The target, antibiotic biosynthesis monooxygenase from Nostoc: MSSKPITVLVSVRTKPGMEEAYKKELMNVLKHVFAEPNLLNFKVNQNPHDPTRFMFYETWADKNDFETAQLNRPYRKPYLKRTKNLLAEPSQWTIWETILSLKTN

The starting antibody Fv: VH: EVQLLESGGGLVQPGGSLRLSCAASGFTFSKALLSWVRQAPGKGLEWVSAIFANFDTAYYADSVKGRFTISRDNSKNTLYLQMNSLRAEDTAVYYCAKFDIKLEALAFWGQGTLVTVSS VL: DIQMTQSPSSLSASVGDRVTITCRASQSVSDYLNWYQQKPGKAPKLLIYAANKLQSGVPSRFSGSGSGTDFTLTISSLQPEDFATYYCQQDLYSPTTFGQGTKVEIK

Folding the sequences together gives this model.
């Protein structure tokens, strides 16, 4: 029996003026993330009233894979190193279990 | 069949401008990661620029930042490279290439268009 | 930027020979390494991705090996159509970078 999909919410805040530099590093890491077989959906959101704030809405097929293998991928190391000085604070994330969904086109 | 066809190359003087086009077919253009890669005569390959067609941020090699602009027109399935302030070292064959997300590699290439920057 | 160094820069070999080309990265690129073949006047063609995985339609005489900093492309029995220049490419670090190329000539 495969595990239920999880939703991961990630909160990111850049230093003022670092938003475009952050987006460039994000583009580079996301080309690898998008190749992940257990990724179901990934949305990048930016707050329209505070452009330093980003929120990622992610869905993954397997919680254990996410917490063990996915977070330890080699391509995350360059991203974390290069974004360290672009972020105002460490990124934060929470894991949620989906209990109801409606698929639309 | 993925097809990429570059055009717009030619002879231009230093300081001049040129716009390259890459006509694409055989894939969902608006979901693609597309790149320009160049090769100076007798030399190796150098990545120039890339864009996710569904993201508002492009990425550039340091050697071309501020001079080149990558863009696309999703309604025409066409990728562009606007090249300004051209220098002799920009002389190269310019390839349009498509990144294959599953392979994480540039799996499809056009045949290239030659840009020559010379007085 | 990650510097990719190929060895040798050129080689001559006979049909049927085993040919080995090496690629060294200036720091670990894990298995994010691709190999391309380019014939004169033509665009590059992807041969190997993820260090050792063969692209569809590529003959099984081609193989890749290695991880980290040291990588090898092997042609087990060289054929006349394998006369080309070969490039490695790392794609772990931005910007993606290519080796300088290895030209394979048939004796």
């Amino acid at each position: 029996m495969s595990s239920k999909p999880i939703t991961v919410l990630v909160s990111v805040r850049t230093k003022p003026g670092m938003e475009e530099a952050y987006k460039k590093e994000l583009m580079n890491v996301l080309k690898h993330v998008f190749a992940e077989p257990n990724l179901l959906n990934f949305k990048v959101n930016q707050n329209p009233h505070d452009p330093t704030r980003f929120m990622f809405y992610e869905t993954w097929a397997d919680k254990n894979d996410f917490e063990t293998a996915q977070l330890n991928r080699p391509y995350r190391k360059p991203y974390l190193k290069r974004t360290k000085n672009l972020l105002a604070e460490p990124s934060q994330w929470t894991i949620w279990e989906t209990i109801l969904s409606l698929k639309t086109n | 069949e993925v097809q990429l066809l570059e055009s717009g190359g030619g002879l231009v003087q230093p300081g001049g401008s040129l716009r390259l086009s890459c006509a694409a077919s055989g894939f969902t253009f608006s979901k693609a990661l597309l790149s320009w890669v160049r090769q100076a005569p007798g030399k190796g390959l150098e990545w120039v620029s890339a864009i996710f067609a569904n993201f508002d941020t492009a990425y550039y090699a340091d050697s071309v930042k501020g001079r080149f602009t990558i863009s696309r027109d999703n309604s025409k399935n066409t990728l562009y490279l606007q090249m300004n302030s051209l220098r002799a070292e920009d002389t190269a064959v310019y390839y349009c290439a498509k990144f294959d997300i599953k392979l994480e590699a540039l799996a499809f290439w056009g045949q290239g268009t030659l840009v020559t920057v010379s007085s | 930027d990650i510097q990719m160094t190929q060895s040798p820069s050129s080689l001559s070999a006979s049909v049927g020979d085993r040919v080995t080309i090496t690629c060294r990265a200036s720091q670990s690129v894990s298995d994010y390494l691709n190999w391309y073949q380019q014939k004169p006047g033509k665009a590059p063609k992807l041969l190997i991705y993820a260090a050792n995985k063969l692209q569809s339609g590529v003959p099984s005489r081609f193989s890749g090996s290695g991880s980290g900093t040291d990588f090898t492309l092997t042609i087990s029995s060289l054929q006349p159509e394998d006369f080309a220049t070969y490039y490695c490419q790392q794609d772990l670090y931005s910007p993606t970078t290519f080796g300088q190329g290895t030209k394979v000539e048939i004796k």

The site is a helical surface running from Lys23 to Ala35, together with Pro74, Tyr75, Pro78 and Arg82. It mixes nonpolar side chains, notably Met27, Leu30 and Phe34, with the positive charges of Lys23, Lys24, Lys31 and Arg82. Antibody residues always carry the label VH or VL and are numbered sequentially along each chain; unlabelled residues belong to the target. All structures and effects on binding described here are computed, not measured.

## Step 1: VH 58, VL 94

Glycine in place of VH Ala58, with arginine in place of VL Ser94, is expected to leave affinity about unchanged. VH 58 only grazes Lys24 either way. The arginine adds a salt bridge to Glu25 but sits near the like charge of Arg82, so attraction and repulsion may cancel. The starting design remains the running best.

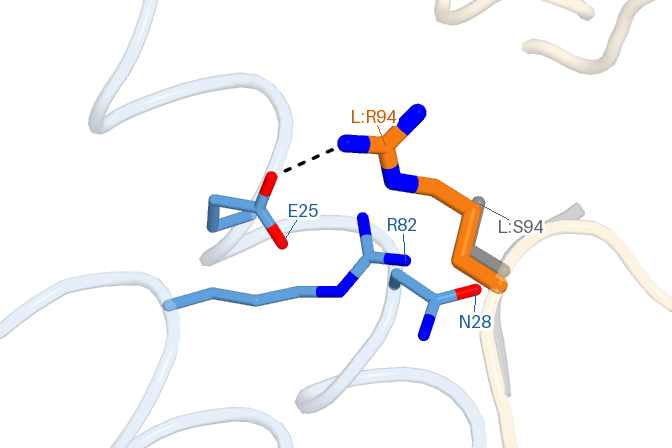
Arginine in place of VL Ser94 near Glu25, Asn28 and Arg82, with the old side chain gray, the new one orange and target residues blue. In every panel, a dashed line is a polar contact in that particular model; some don't hold up in repeat predictions, and the text doesn't count them.

## Step 2: VH 55 and 57

Alanine in place of VH Phe55 and tyrosine in place of VH Thr57 are expected to reduce affinity and are dropped. The alanine loses the ring's contact with Met27, while the tyrosine meets Met27 instead of Lys23 and Lys24. VH Phe52 gains Leu30, but VH Ile101 loses Phe34. The new packing apparently fails to replace the old.

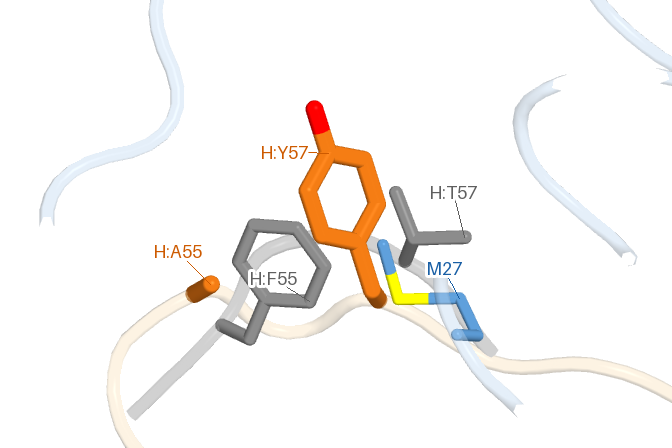
Alanine at VH 55 and tyrosine at VH 57 near Met27, with the old binder laid onto the new pose.

## Step 3: VH 104, VL 93

Glutamine in place of VH Glu104, with aspartate in place of VL Tyr93, is expected to enhance affinity. In CDR-H3, the glutamine keeps the hydrogen bond to His32, packs against that residue and adds a bond to the Lys31 backbone. In CDR-L3, the aspartate stays against Pro78 and forms a salt bridge with Arg82, although VL Ser94 loses its backbone bond there. Either edit could explain the gain, and both enter the running best.

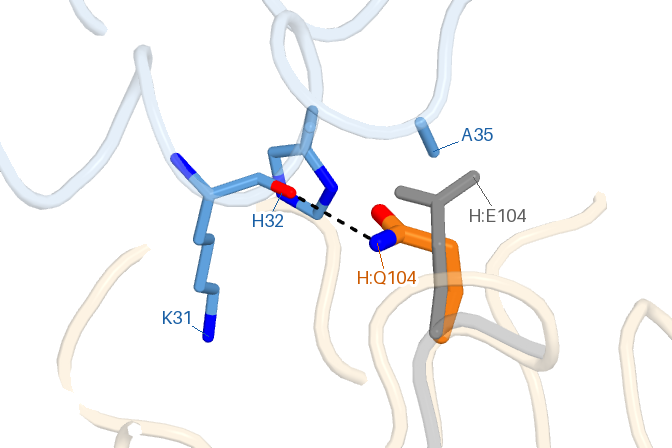
Glutamine in place of VH Glu104, beside Lys31, His32 and Ala35.

## Step 4: VH 55, VL 32

Valine in place of VH Phe55 and glutamate in place of VL Tyr32 are expected to hurt binding greatly, and neither is kept. In the running best, the phenylalanine lies against Lys23 and Met27, and the tyrosine against His32 and Tyr75. Losing both rings may undermine both sides of the interface, but the variant cannot be placed reliably, so its contacts are unknown.

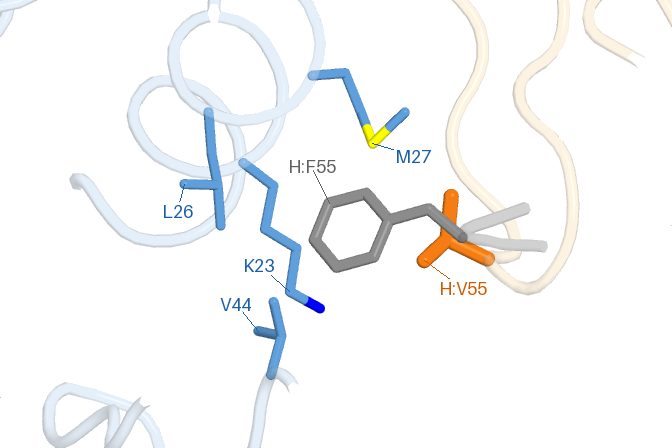
Valine at VH 55 near Lys23, Leu26, Met27 and Val44, with the variant laid onto the earlier design's pose.

## Step 5: VH 52 and 99

With tryptophan in place of VH Phe52 and tyrosine in place of VH Phe99, affinity is expected to rise. The larger indole ring in CDR-H2 keeps Met27 and Phe34 and also reaches Lys31, whose long hydrocarbon stem suits aromatic packing. VH 99 touches Lys31 with either ring. Broader coverage is a plausible cause, though the edits are not separated here. Both are carried forward.

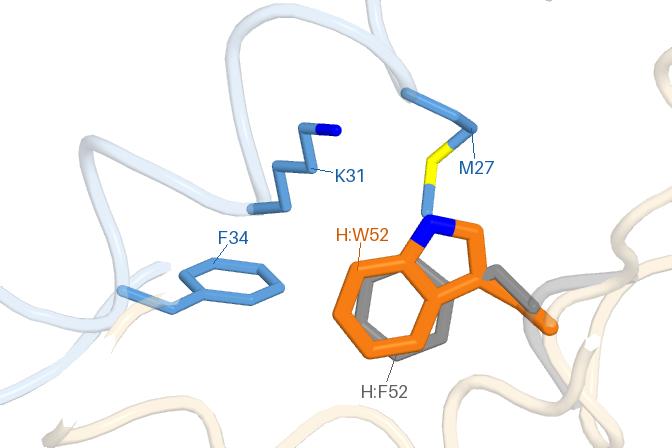
Tryptophan in place of VH Phe52, with Met27, Lys31 and Phe34.

## Step 6: VH 99, VL 32

Glutamine in place of VH Tyr99, with phenylalanine in place of VL Tyr32, is expected to reduce affinity sharply. One edit removes a ring from beside Lys31; the other strips the hydroxyl from a ring touching His32 and Tyr75. No dependable model of the complex emerges to show which loss matters, and the running best stands.

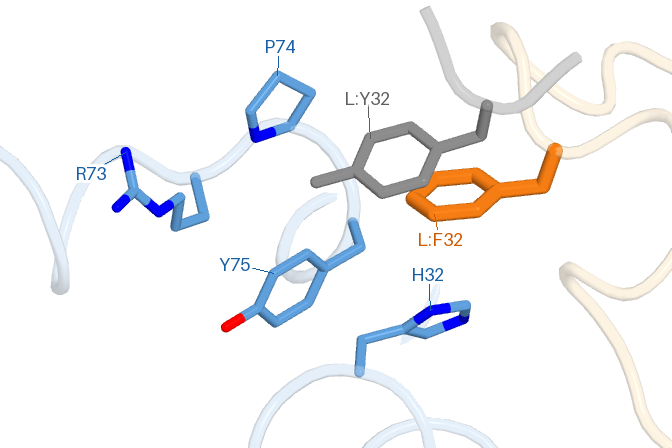
Phenylalanine in place of VL Tyr32, near His32, Arg73, Pro74 and Tyr75.

## Step 7: VH 52 and 57, VL 91

This step puts methionine in place of VH Trp52, histidine in place of VH Thr57 and phenylalanine in place of VL Asp91. It is expected to hurt greatly and is discarded. The methionine retains Met27 but loses Lys31 and Phe34, and the phenylalanine cannot form the salt bridge to Lys31. The histidine still touches Lys24. Depriving Lys31 of both a ring and a countercharge probably contributes.

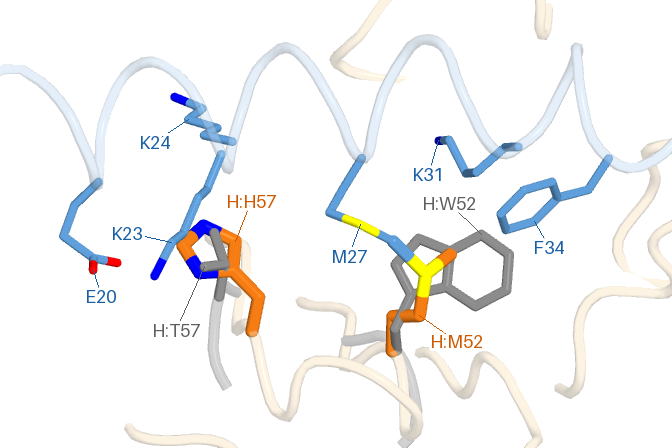
Methionine at VH 52 and histidine at VH 57, with Lys24, Met27, Lys31 and Phe34.

## Step 8: VH 57 and 59

Arginine in place of VH Thr57 and phenylalanine in place of VH Tyr59 are expected to reduce affinity. The arginine trades packing on Lys24 for a salt bridge to Glu20, close to the positive Lys23. The phenylalanine contacts Lys24 and Met27 but lacks the hydroxyl that bonds to the backbone of Lys24 and Asn28. Repulsion may outweigh the new bridge. Neither edit is retained.

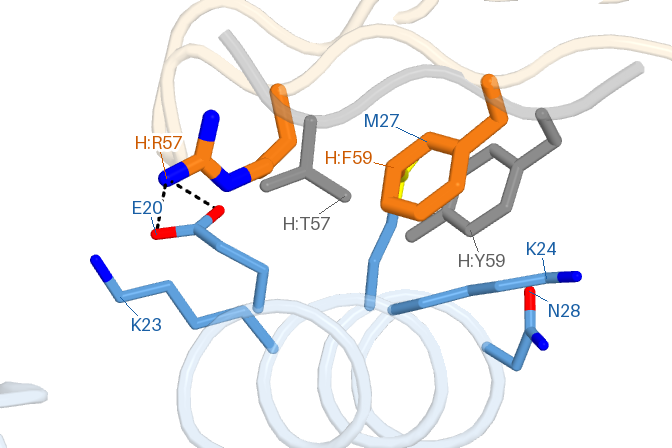
Arginine at VH 57 and phenylalanine at VH 59, with Glu20, Lys23, Lys24, Met27 and Asn28.

## Step 9: VH 33, 57 and 59

Together, tyrosine in place of VH Leu33, valine in place of VH Thr57 and leucine in place of VH Tyr59 are expected to enhance affinity. All three gain contact with Met27, the tyrosine keeping Lys31 and the others Lys24. The valine also reaches Lys23, and VH Trp52 picks up Leu30. Enclosing the nonpolar methionine appears to be worth more than the hydrogen bonds lost with VH Tyr59. This variant becomes the running best.

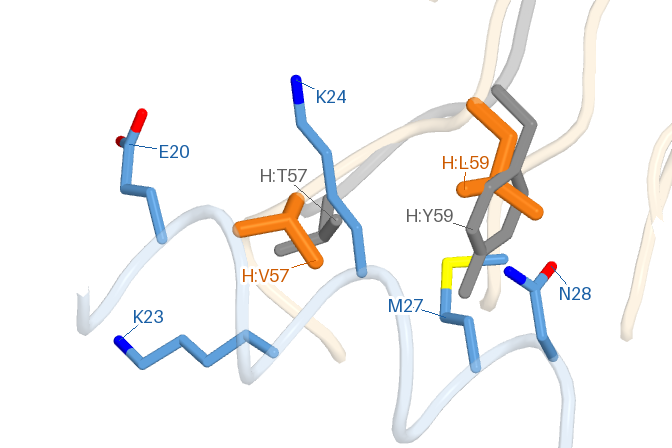
Valine at VH 57 and leucine at VH 59, with Lys23, Lys24, Met27 and Asn28.

## Step 10: VH 55 and 102

Tyrosine in place of VH Phe55 and alanine in place of VH Lys102 are expected to make little difference and are not adopted. The tyrosine preserves the ring's packing and adds a hydrogen bond to the Lys23 backbone, perhaps offset by VH Val57 losing Met27. The alanine gives up only a marginal contact with Ala35.

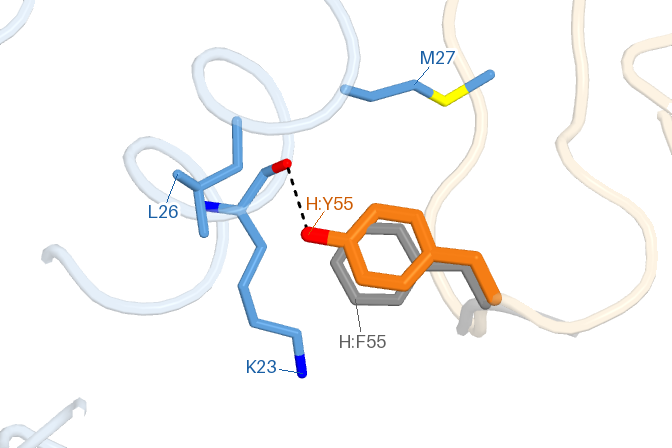
Tyrosine in place of VH Phe55, beside Lys23, Leu26 and Met27.

## Step 11: VL 92 and 93

With isoleucine in place of VL Leu92 and tyrosine in place of VL Asp93, expected affinity holds steady, as does the running best. Packing against Pro74, Tyr75 and Pro78 survives, while the Arg82 salt bridge disappears and VH Val57 loses Met27. The bridge therefore seems dispensable in this setting.

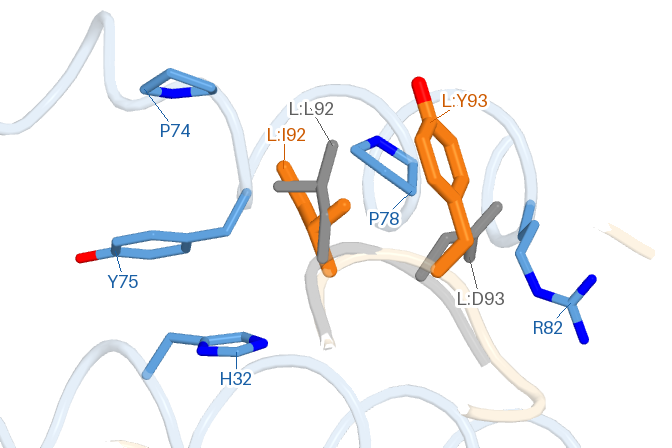
Isoleucine at VL 92 and tyrosine at VL 93, with Pro74, Tyr75, Pro78 and Arg82.

## Step 12: VH 57, VL 91

Glutamate in place of VH Val57, with arginine in place of VL Asp91, is expected to hurt severely and is rejected. The glutamate touches Met27 but neither Lys23 nor Lys24. The arginine forfeits the Lys31 salt bridge and the backbone bond to His32, and VL Tyr32 also loses His32. Reversing the charge that faces Lys31 is a likely cause, though not an isolated one.

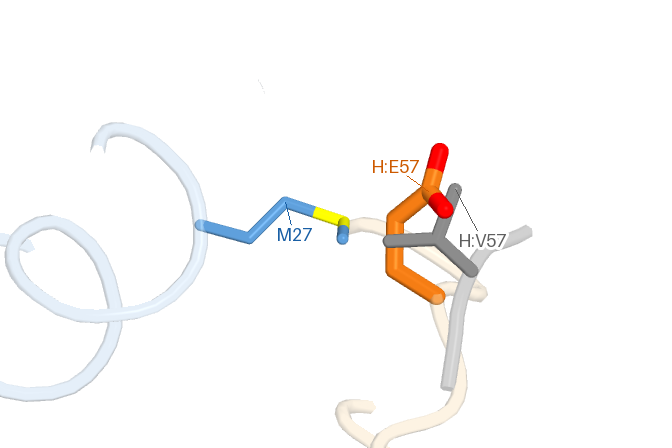
Glutamate at VH 57 near Met27, with the old binder laid onto the new pose.

## Step 13: VH 31 and 104

Glutamate in place of both VH Lys31 and VH Gln104 is expected to neither help nor hurt, leaving the running best as it is. VH 31 makes no lasting target contact in either form. At VH 104, acid and amide alike bond to His32 and rest against Ala35, which suggests that either serves here.

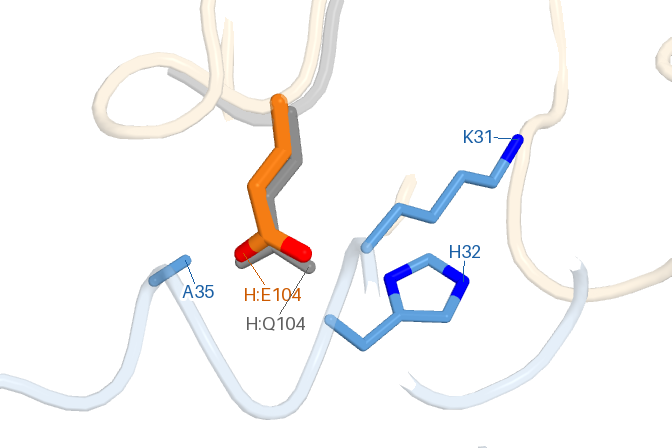
Glutamate in place of VH Gln104, with the target's Lys31, His32 and Ala35.

## Step 14: VH 33, 59 and 104

Leucine in place of VH Tyr33, tyrosine in place of VH Leu59 and glutamate in place of VH Gln104 restore three starting residues. They are expected to reduce affinity and are set aside. VH 33 and VH 59 both lose Met27, though the latter regains Asn28. Since the glutamate keeps its position's contacts and appears tolerated in step 13, thinner packing around Met27 is the likelier explanation.

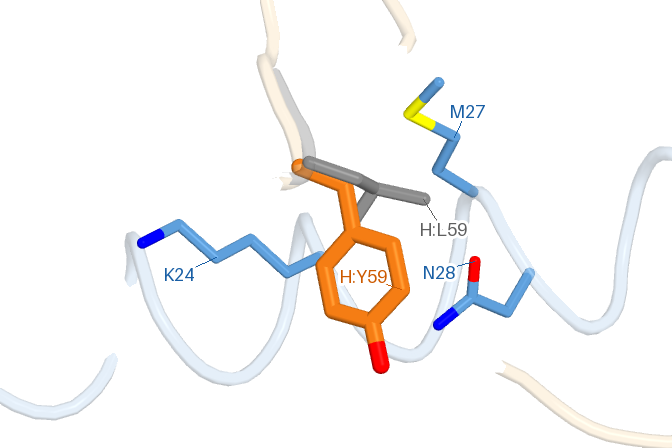
Tyrosine in place of VH Leu59, near Lys24, Met27 and Asn28.

## Step 15: VH 57 and 59

For tyrosine in place of VH Val57 and methionine in place of VH Leu59, the expected loss of affinity is large. The tyrosine retains only Lys23 and the methionine only Met27, so neither covers Lys24. Compact, branched side chains may fit this stretch of helix better, and the running best keeps them.

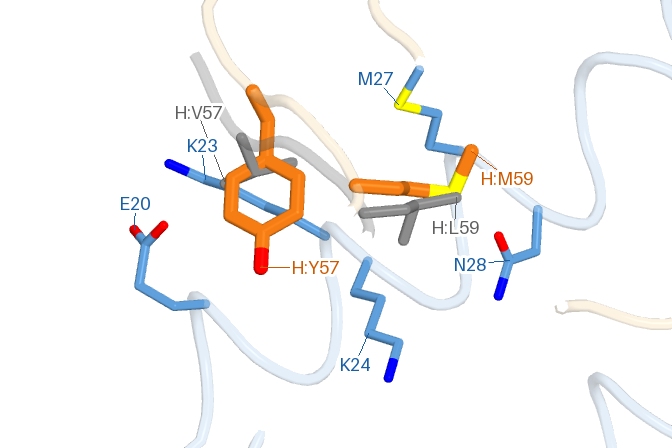
Tyrosine at VH 57 and methionine at VH 59, with Lys23, Lys24 and Met27.

## Step 16: VH 33 and 57

Leucine in place of VH Tyr33, with tyrosine in place of VH Val57, is expected to hurt greatly and is not kept. VH 33 loses Met27, and VH 57 loses Lys24. Tyrosine at VH 57 also accompanies the declines in steps 2 and 15, suggesting that it is too bulky, although it is never the sole edit.

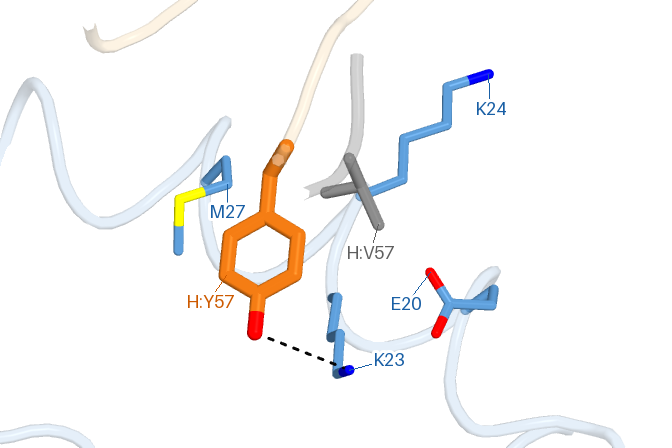
Tyrosine in place of VH Val57, near Glu20, Lys23, Lys24 and Met27.

## Step 17: VH 104, VL 91

Leucine in place of VH Gln104 and threonine in place of VL Asp91 are expected to reduce affinity, so both are dropped. The leucine lies against His32 and Ala35 but offers no side-chain hydrogen bond. The threonine keeps the backbone bond to His32 without pairing with the charge of Lys31. Either missing polar interaction could be responsible.

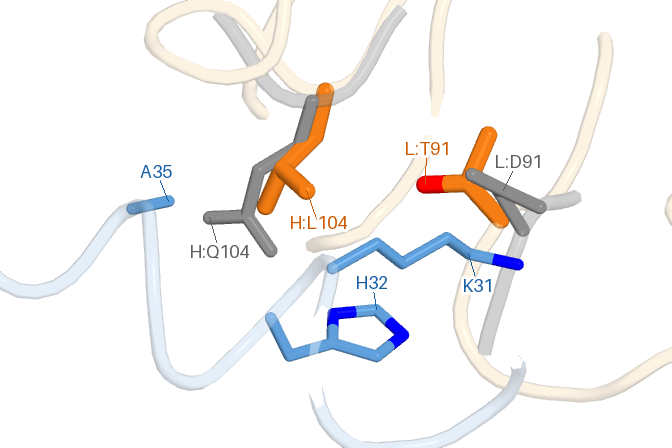
Leucine at VH 104 and threonine at VL 91, with Lys31, His32 and Ala35.

## Step 18: VH 33 and 99

Arginine in place of VH Tyr33, with phenylalanine in place of VH Tyr99, is expected to leave affinity much the same. The arginine still spans Met27 and Lys31, and its new bond to the Met27 backbone may balance repulsion from Lys31. The phenylalanine maintains ring contact with Lys31. The running best is unchanged.

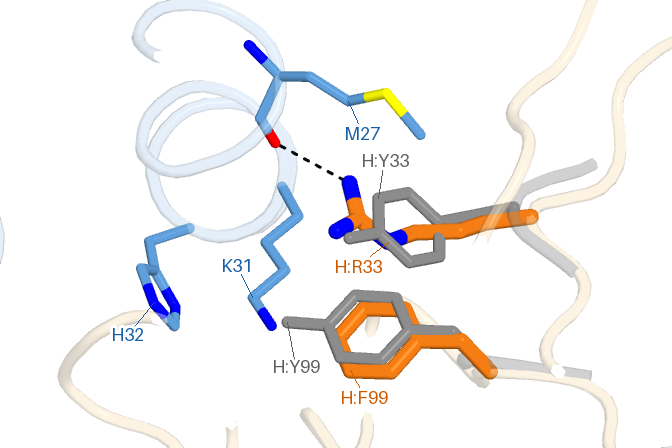
Arginine at VH 33 and phenylalanine at VH 99, with Met27, Lys31 and His32.

## The final design and the target's preferences

The best design overall combines the edits of steps 3, 5 and 9 and is expected to bind far better than the start: VH: EVQLLESGGGLVQPGGSLRLSCAASGFTFSKAYLSWVRQAPGKGLEWVSAIWANFDVALYADSVKGRFTISRDNSKNTLYLQMNSLRAEDTAVYYCAKYDIKLQALAFWGQGTLVTVSS VL: DIQMTQSPSSLSASVGDRVTITCRASQSVSDYLNWYQQKPGKAPKLLIYAANKLQSGVPSRFSGSGSGTDFTLTISSLQPEDFATYYCQQDLDSPTTFGQGTKVEIK

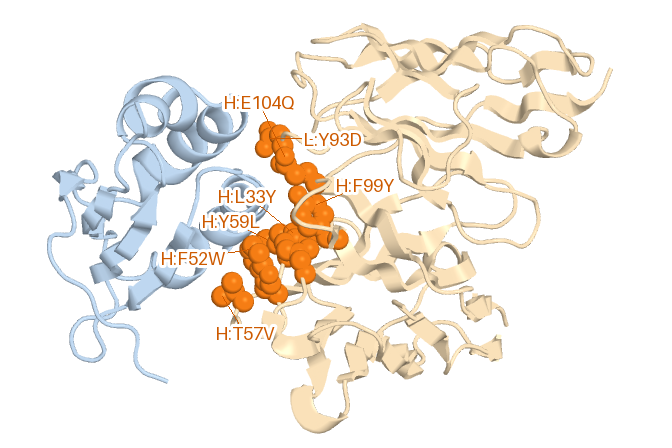
The final complex, with the target pale blue, the binder pale orange and side chains that differ from the start as orange spheres.

The predictions favor close packing around Met27 and the neighboring lysine stems: tryptophan at VH 52, an aromatic ring at VH 55, compact valine and leucine at VH 57 and VH 59, and a side chain at VH 33 long enough to span Met27 and Lys31. At Lys31 they also favor a ring from VH 99 and a countercharge from VL Asp91. His32 appears best served by VL Tyr32 and a hydrogen-bonding glutamine or glutamate at VH 104. VL 92 to VL 94 seem more tolerant.

The predictions disfavor removing the acid at VL 91, placing bulky or charged residues at VH 57, and replacing the rings at VH 52, VH 55, VH 99 or VL 32 with nonaromatic side chains. Because every step combines edits, these preferences for individual positions remain inferences.